# Editing a nanobody against a Chloroflexota HAD family hydrolase

Target, a HAD family hydrolase from Chloroflexota: MRLKIFFDVDYTILAVDNSLRPGTRDTFEKLISDGHDVYIWSGVGLRNAEIRHHDLQDLVSGVYRKPIQNYVAGLLEFDVPHWPDFVIDDYPEIVETFGGVVCQPYYFRSASDDEMERIYGIISEFAETGESAQVGYRAATNGRPPTQE

Starting nanobody (VHH, 125 residues): QVQLQESGGGLVQPGGSLRLSCAASGLQIGKSDVGWFRQAPGKEREFVAMIRFSGFGTDYADSVKGRFTISRDNGKNTVYLQMDSLKPEDTAVYYCAAQEFIYRNGQITPLSSSWGQGTQVTVSS

Numbering runs sequentially along each chain and follows no antibody scheme. The starting site was rich in aromatic residues. Binder D33 and D59 hydrogen-bonded to target Y11 and Y107, respectively, and binder R52 formed a salt bridge with target D90. The nanobody's framework covered target Y107 and F108, while CDR3 lay against target V44, G45 and I68.

All structures and outcomes here were computed, not measured. Each mutant was built on and compared with the baseline, the best design up to that point.

## D33Y/T109S

Binder D33 in CDR1 lay against target Y11 and hydrogen-bonded to it, while binder T109 in CDR3 only grazed target V44. The D33Y/T109S mutant was predicted to be a far weaker binder than the baseline and was dropped.

It could not be placed reliably on the target. A bulky tyrosine may not fit where aspartate met target Y11, although this pair did not separate the two edits.

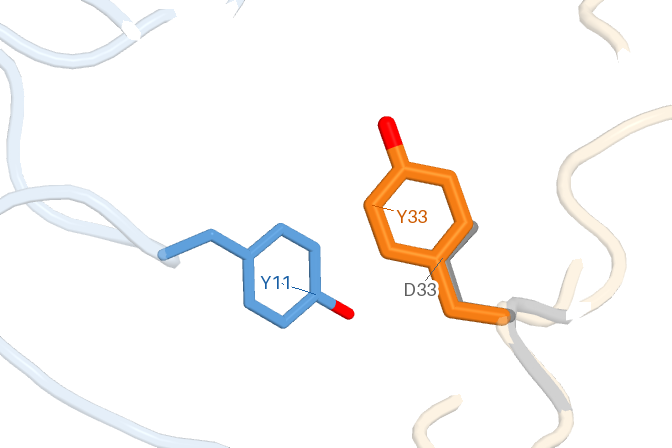
D33Y laid onto the earlier pose, with the old side chain in gray, the new one in orange and target Y11 in blue. In every panel, a dashed line is a polar contact in that particular model; the discussion ignores those that don't recur across predictions.

## Q99K

Binder Q99 in CDR3 had no lasting contact with the target. For the Q99K mutant, predicted affinity improved, and it became the baseline.

The pose shifted. The lysine formed a salt bridge with target D10, hydrogen-bonded to target N18 and the A15 backbone, and rested on target V16. Its long, positively charged side chain probably reached partners that glutamine had left unused.

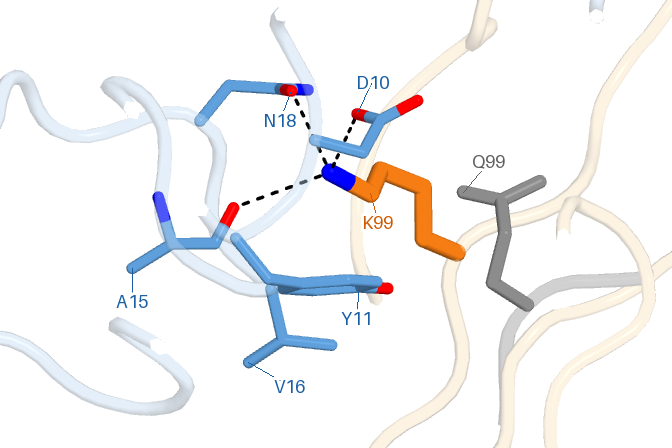
Q99K with target D10, Y11, A15, V16 and N18.

## M50L/F101W

Binder M50 in CDR2 touched target Y11, V16 and Y107, and binder F101 in CDR3 touched target D10 and V44. With M50L/F101W, affinity was expected to decrease, so neither edit was kept.

The leucine lost target V16, while the tryptophan added target R47. Binder F56 also moved from target Y91 to I68. Branched leucine may have filled the space less well than flexible methionine, or the larger ring may have disturbed the fit.

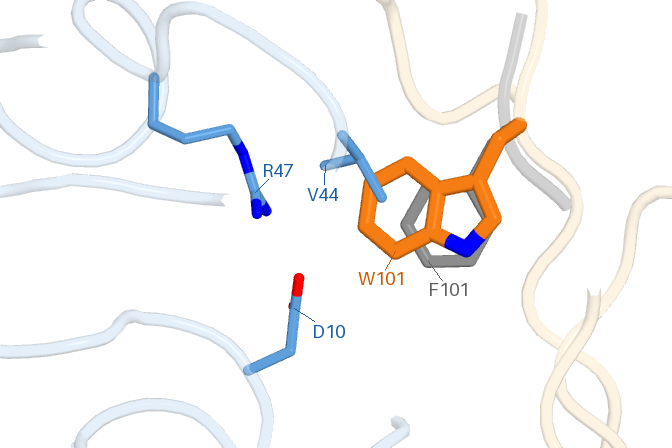
F101W with target D10, V44 and R47.

## F56V

Binder F56 in CDR2 leaned on target Y91. Incorporating F56V did not appreciably alter predicted affinity, and the baseline stood.

Valine still reached target Y91, which suggested that a smaller nonpolar side chain could serve as well as the ring.

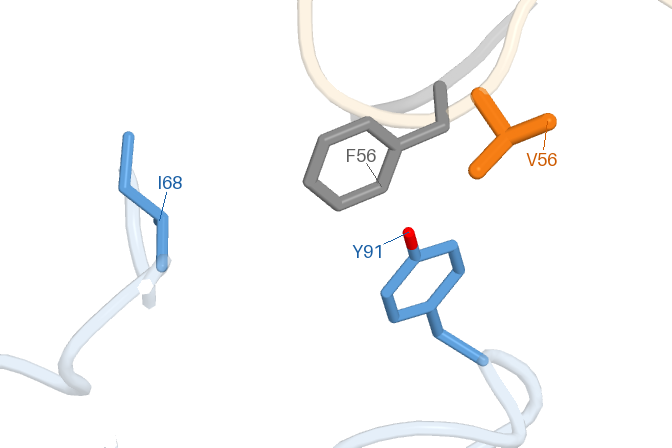
F56V with target I68 and Y91.

## R52P/S113A

Binder R52 in CDR2 lay along target Y11 and paired with target D90, while binder S113 in CDR3 touched target D17. Under R52P/S113A, modelled binding was worse, and the pair was discarded.

The alanine contacted target V16, but the proline held no stable contact. Losing the salt bridge was a likely cost, and proline may also have constrained the loop, though the alanine's share was unknown.

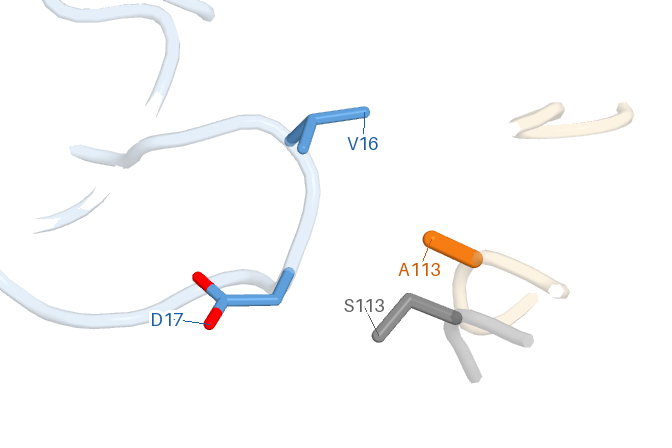
S113A with target V16 and D17.

## G57R/P110I

Binder G57 in CDR2 had no consistent target partner, and binder P110 in CDR3 sat against target R47. Introducing G57R/P110I gave tighter predicted binding, and both edits entered the baseline.

In a shifted pose, the new arginine formed a salt bridge with target D90 and hydrogen-bonded to its backbone, while the isoleucine met target V44. Binder R52 gained contacts with target Y91 and Y107. Binder F37 lost target Y107, binder F56 lost target Y91, and binder K99 lost its bond to target A15. Another positive charge beside the aspartate plausibly helped, but so might the new nonpolar contact or the repositioning.

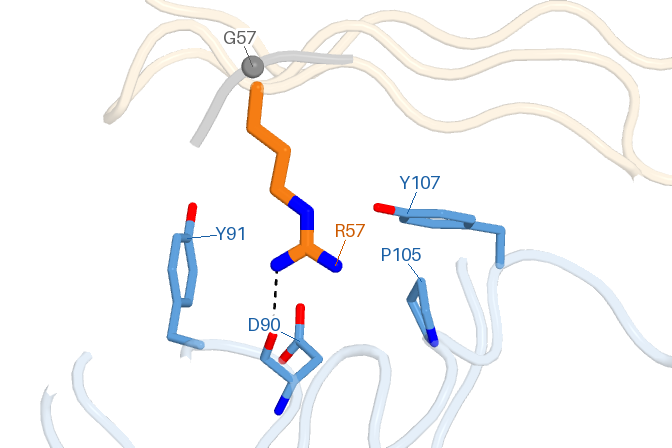
G57R with target D90, Y91, P105 and Y107, the old binder laid onto the new pose.

## R52I

Binder R52 now touched target Y11, Y91 and Y107, hydrogen-bonding to the latter two and retaining its salt bridge with target D90. The R52I mutant was a weaker binder than the baseline in the predictions, so arginine stayed.

Isoleucine kept only target Y11, which binder M50 now also touched. Hydrogen bonds from binder S54 to target Y91 and from binder R57 to the target D90 backbone disappeared too. Nonpolar bulk apparently could not replace a charged group that both bonded to the target and steadied its neighbours.

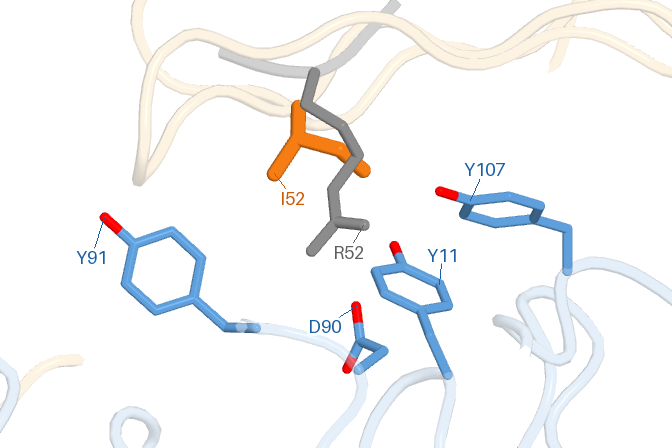
R52I with target Y11, D90, Y91 and Y107.

## K99H

By this stage binder K99 only brushed target D10 and V16. For K99H, computed affinity declined, and lysine was retained.

Histidine settled against target V16, and binder R52 lost its packing against target Y91. Lysine may have offered a loose attraction to target D10 that a mostly neutral histidine could not, which would also fit its advantage over glutamine.

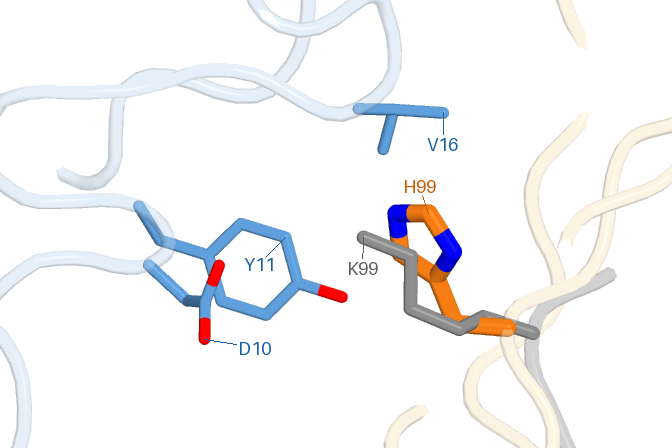
K99H with target D10, Y11 and V16.

## S54R

Binder S54 in CDR2 hydrogen-bonded to target Y91. With S54R, affinity was expected to increase, and the edit was carried forward.

The arginine lay against target I68 and Y91 and hydrogen-bonded to target Y71 and the I68 backbone. Its own backbone bonded to target Y91. The longer side chain probably helped by extending the interface without giving up serine's partner.

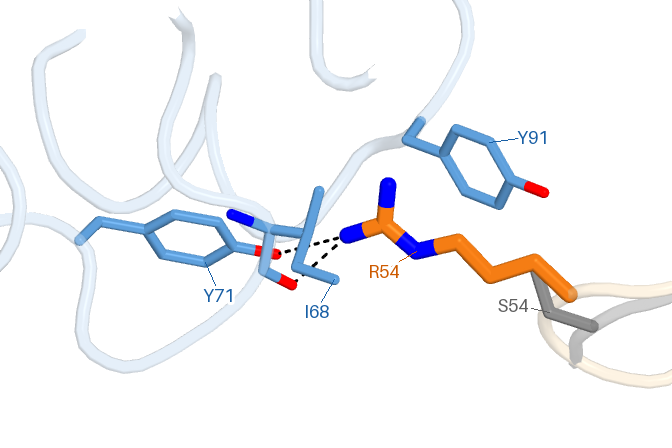
S54R with target I68, Y71 and Y91.

## D33S/D59H

Binder D33 and CDR2 residue D59 each touched and hydrogen-bonded to a target tyrosine, Y11 and Y107 respectively. Incorporating D33S/D59H sharply reduced predicted affinity, and both aspartates stayed.

Serine scarcely reached target Y11, and histidine touched target P105 and Y107 without the hydrogen bond. Binder R57 gave up its bonds to target D90 and rested on target Y91. Carboxylates are good acceptors for tyrosine hydroxyls, so removing both probably unsettled this polar network, though neither edit could be blamed alone.

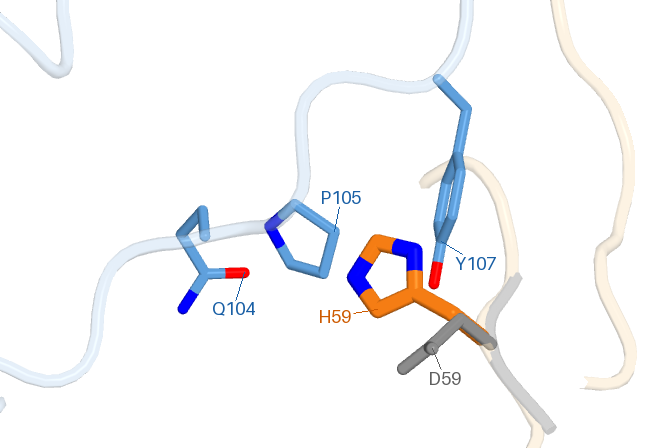
D59H with target Q104, P105 and Y107.

## D33T/M50P

In the baseline, binder D33 bonded to target Y11 and binder M50 rested on target Y107. Under D33T/M50P, modelled binding was far worse, and the mutant was set aside.

No dependable pose emerged. Threonine lacks aspartate's charge, and proline can distort a strand, so either edit could have been responsible.

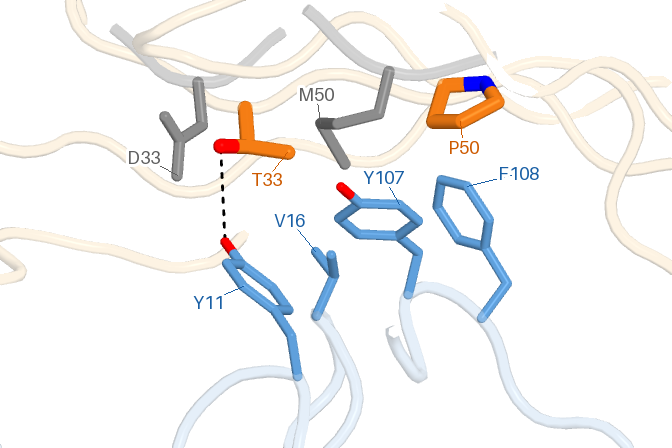
D33T/M50P with target Y11, V16, Y107 and F108.

## K31R/I108L

Binder K31 in CDR1 made no persistent contact, while binder I108 in CDR3 touched target I68. Introducing K31R/I108L gave tighter computed binding, and this mutant became the baseline.

The arginine also found no steady partner. The leucine kept target I68 and added a backbone-to-backbone hydrogen bond with target G43. Binder Q107 gained target G43 and a bond to the target G45 backbone, and binder F101 gained target V44, although binder R54 lost its bond to target Y71. Moving the side-chain branch away from the backbone may have let CDR3 settle closer, but I108L was not tested alone.

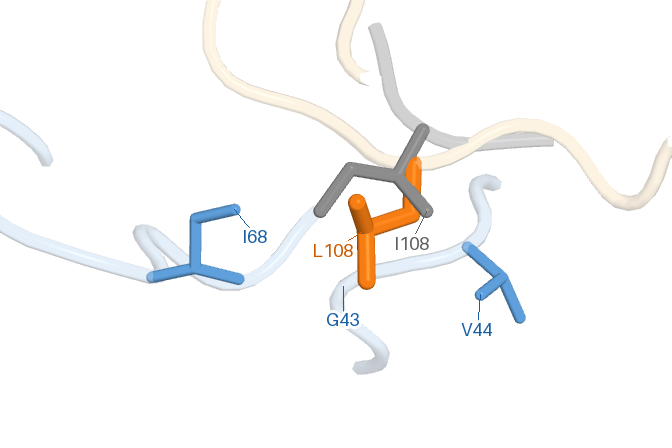
I108L with target G43, V44 and I68.

## F101L

Binder F101 lay against target V44. The F101L mutant was predicted to bind about as well as the baseline and was not adopted.

Leucine made no lasting contact, implying that the ring's contact contributed little in this pose.

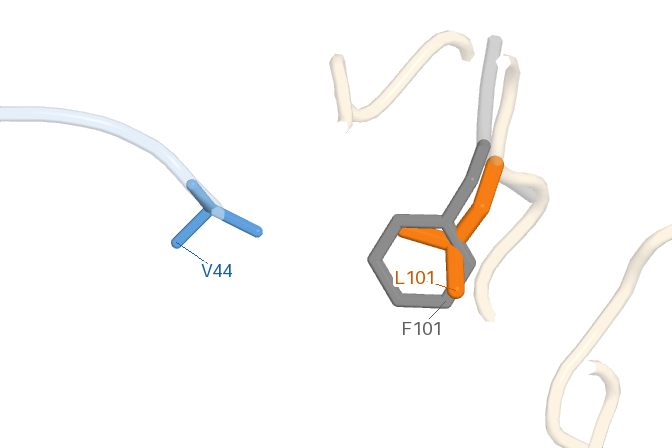
F101L with target V44.

## D33V

Binder D33 still held its hydrogen bond and packing with target Y11. For D33V, predicted affinity declined steeply, and the baseline was unchanged.

The mutant had no trustworthy placement on the target. This lone edit tied the loss to binder position 33. Valine's side chain cannot accept a hydrogen bond, and a need for a compact carboxylate would also fit the mutants carrying tyrosine, serine or threonine there.

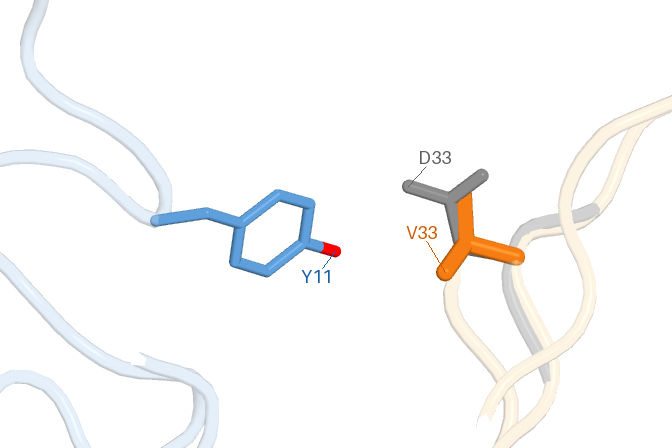
D33V laid onto the earlier pose, with target Y11.

## G55D/S113V

Neither binder G55 in CDR2 nor binder S113 steadily engaged the target. With G55D/S113V, affinity was expected to stay about level, so the edits were not kept.

The aspartate touched and hydrogen-bonded to target Y91, and the valine skimmed target V16. Binder K99 regained its salt bridge with target D10, and binder Q107 traded packing on target G43 for hydrogen bonds to target R65 and the G43 backbone. Binder R54 no longer sat near the like charge of target K66 but lost its packing on target Y91. The contacts did not readily explain why these gains brought no benefit.

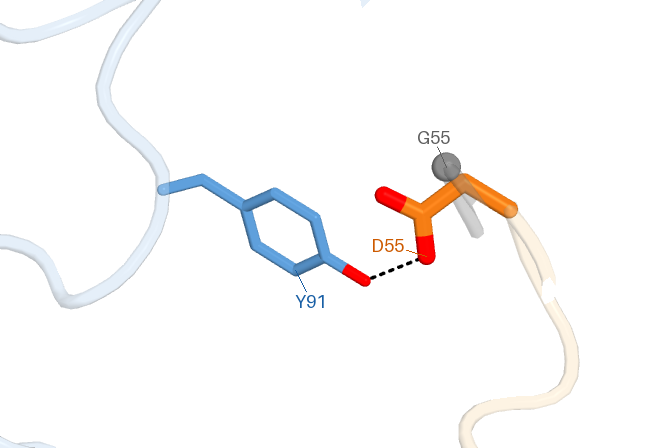
G55D with target Y91.

## R57M/G106D

Binder R57 held target D90 through a salt bridge and a backbone hydrogen bond, while binder G106 in CDR3 lightly touched target I68 and F78. Incorporating R57M/G106D reduced modelled affinity, and the baseline remained.

Methionine rested on target Y91 without the bonds to target D90, and the new aspartate sat near negatively charged target E77. Either change could have outweighed the relief of binder R54 no longer lying close to target K66.

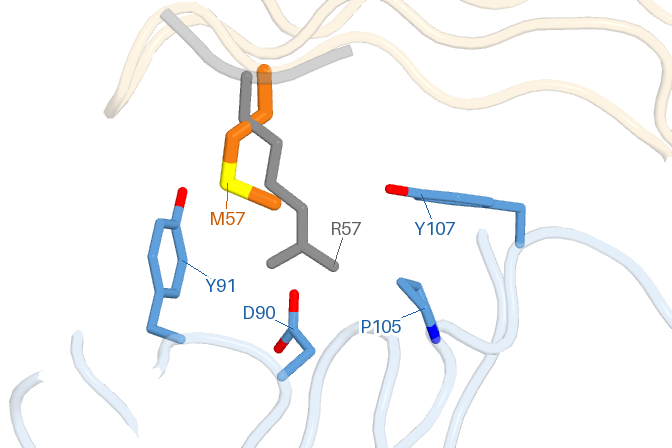
R57M with target D90, Y91, P105 and Y107.

## K31R/S54R/G57R/Q99K/I108L/P110I

The best design overall carried these six edits and was predicted to bind far better than the starting nanobody, with a confidently modelled interface.

Final sequence: QVQLQESGGGLVQPGGSLRLSCAASGLQIGRSDVGWFRQAPGKEREFVAMIRFRGFRTDYADSVKGRFTISRDNGKNTVYLQMDSLKPEDTAVYYCAAKEFIYRNGQLTILSSSWGQGTQVTVSS

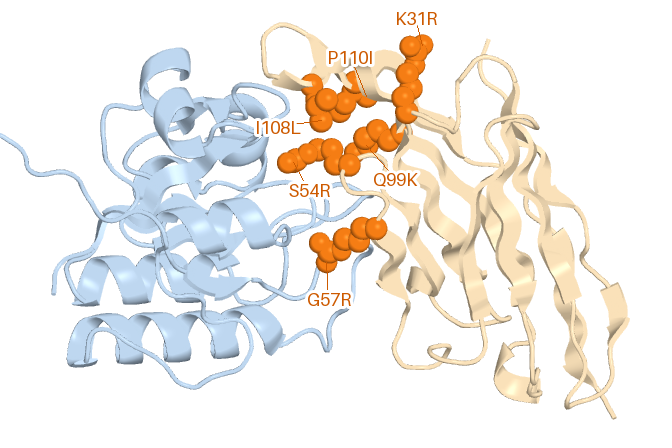
The whole final complex, with the target in pale blue, the binder in pale orange and side chains that differ from the start as orange spheres.

## What this target wants from a binder

The predictions favored polar partners for the target's tyrosines and positive charge around target D90. The clearest preference was aspartate at binder position 33, facing target Y11, followed by arginine at 52, linking target D90, Y11 and Y107. Binder R57 at target D90 and binder D59 at target Y107 fitted the same pattern, though only paired edits tested them. Single edits favored arginine at binder position 54, reaching target I68 and Y91, and lysine at 99, even though that lysine had no firm contact in the final pose.

Around this centre, binder Q107 and L108 bonded to the backbone of the target G43–G45 loop. Binder F47 and M50 covered target Y107, and binder F37, R45 and W115 covered target F108, although the framework residues were never varied. Binder positions 56 and 101 tolerated smaller nonpolar side chains.

The predictions argued against replacing binder D33 or removing the positive charge at 52 or 99. Less certainly, they disfavored proline at binder position 50 or 52, a neutral replacement for binder R57, and an acidic residue at binder position 106 beside target E77.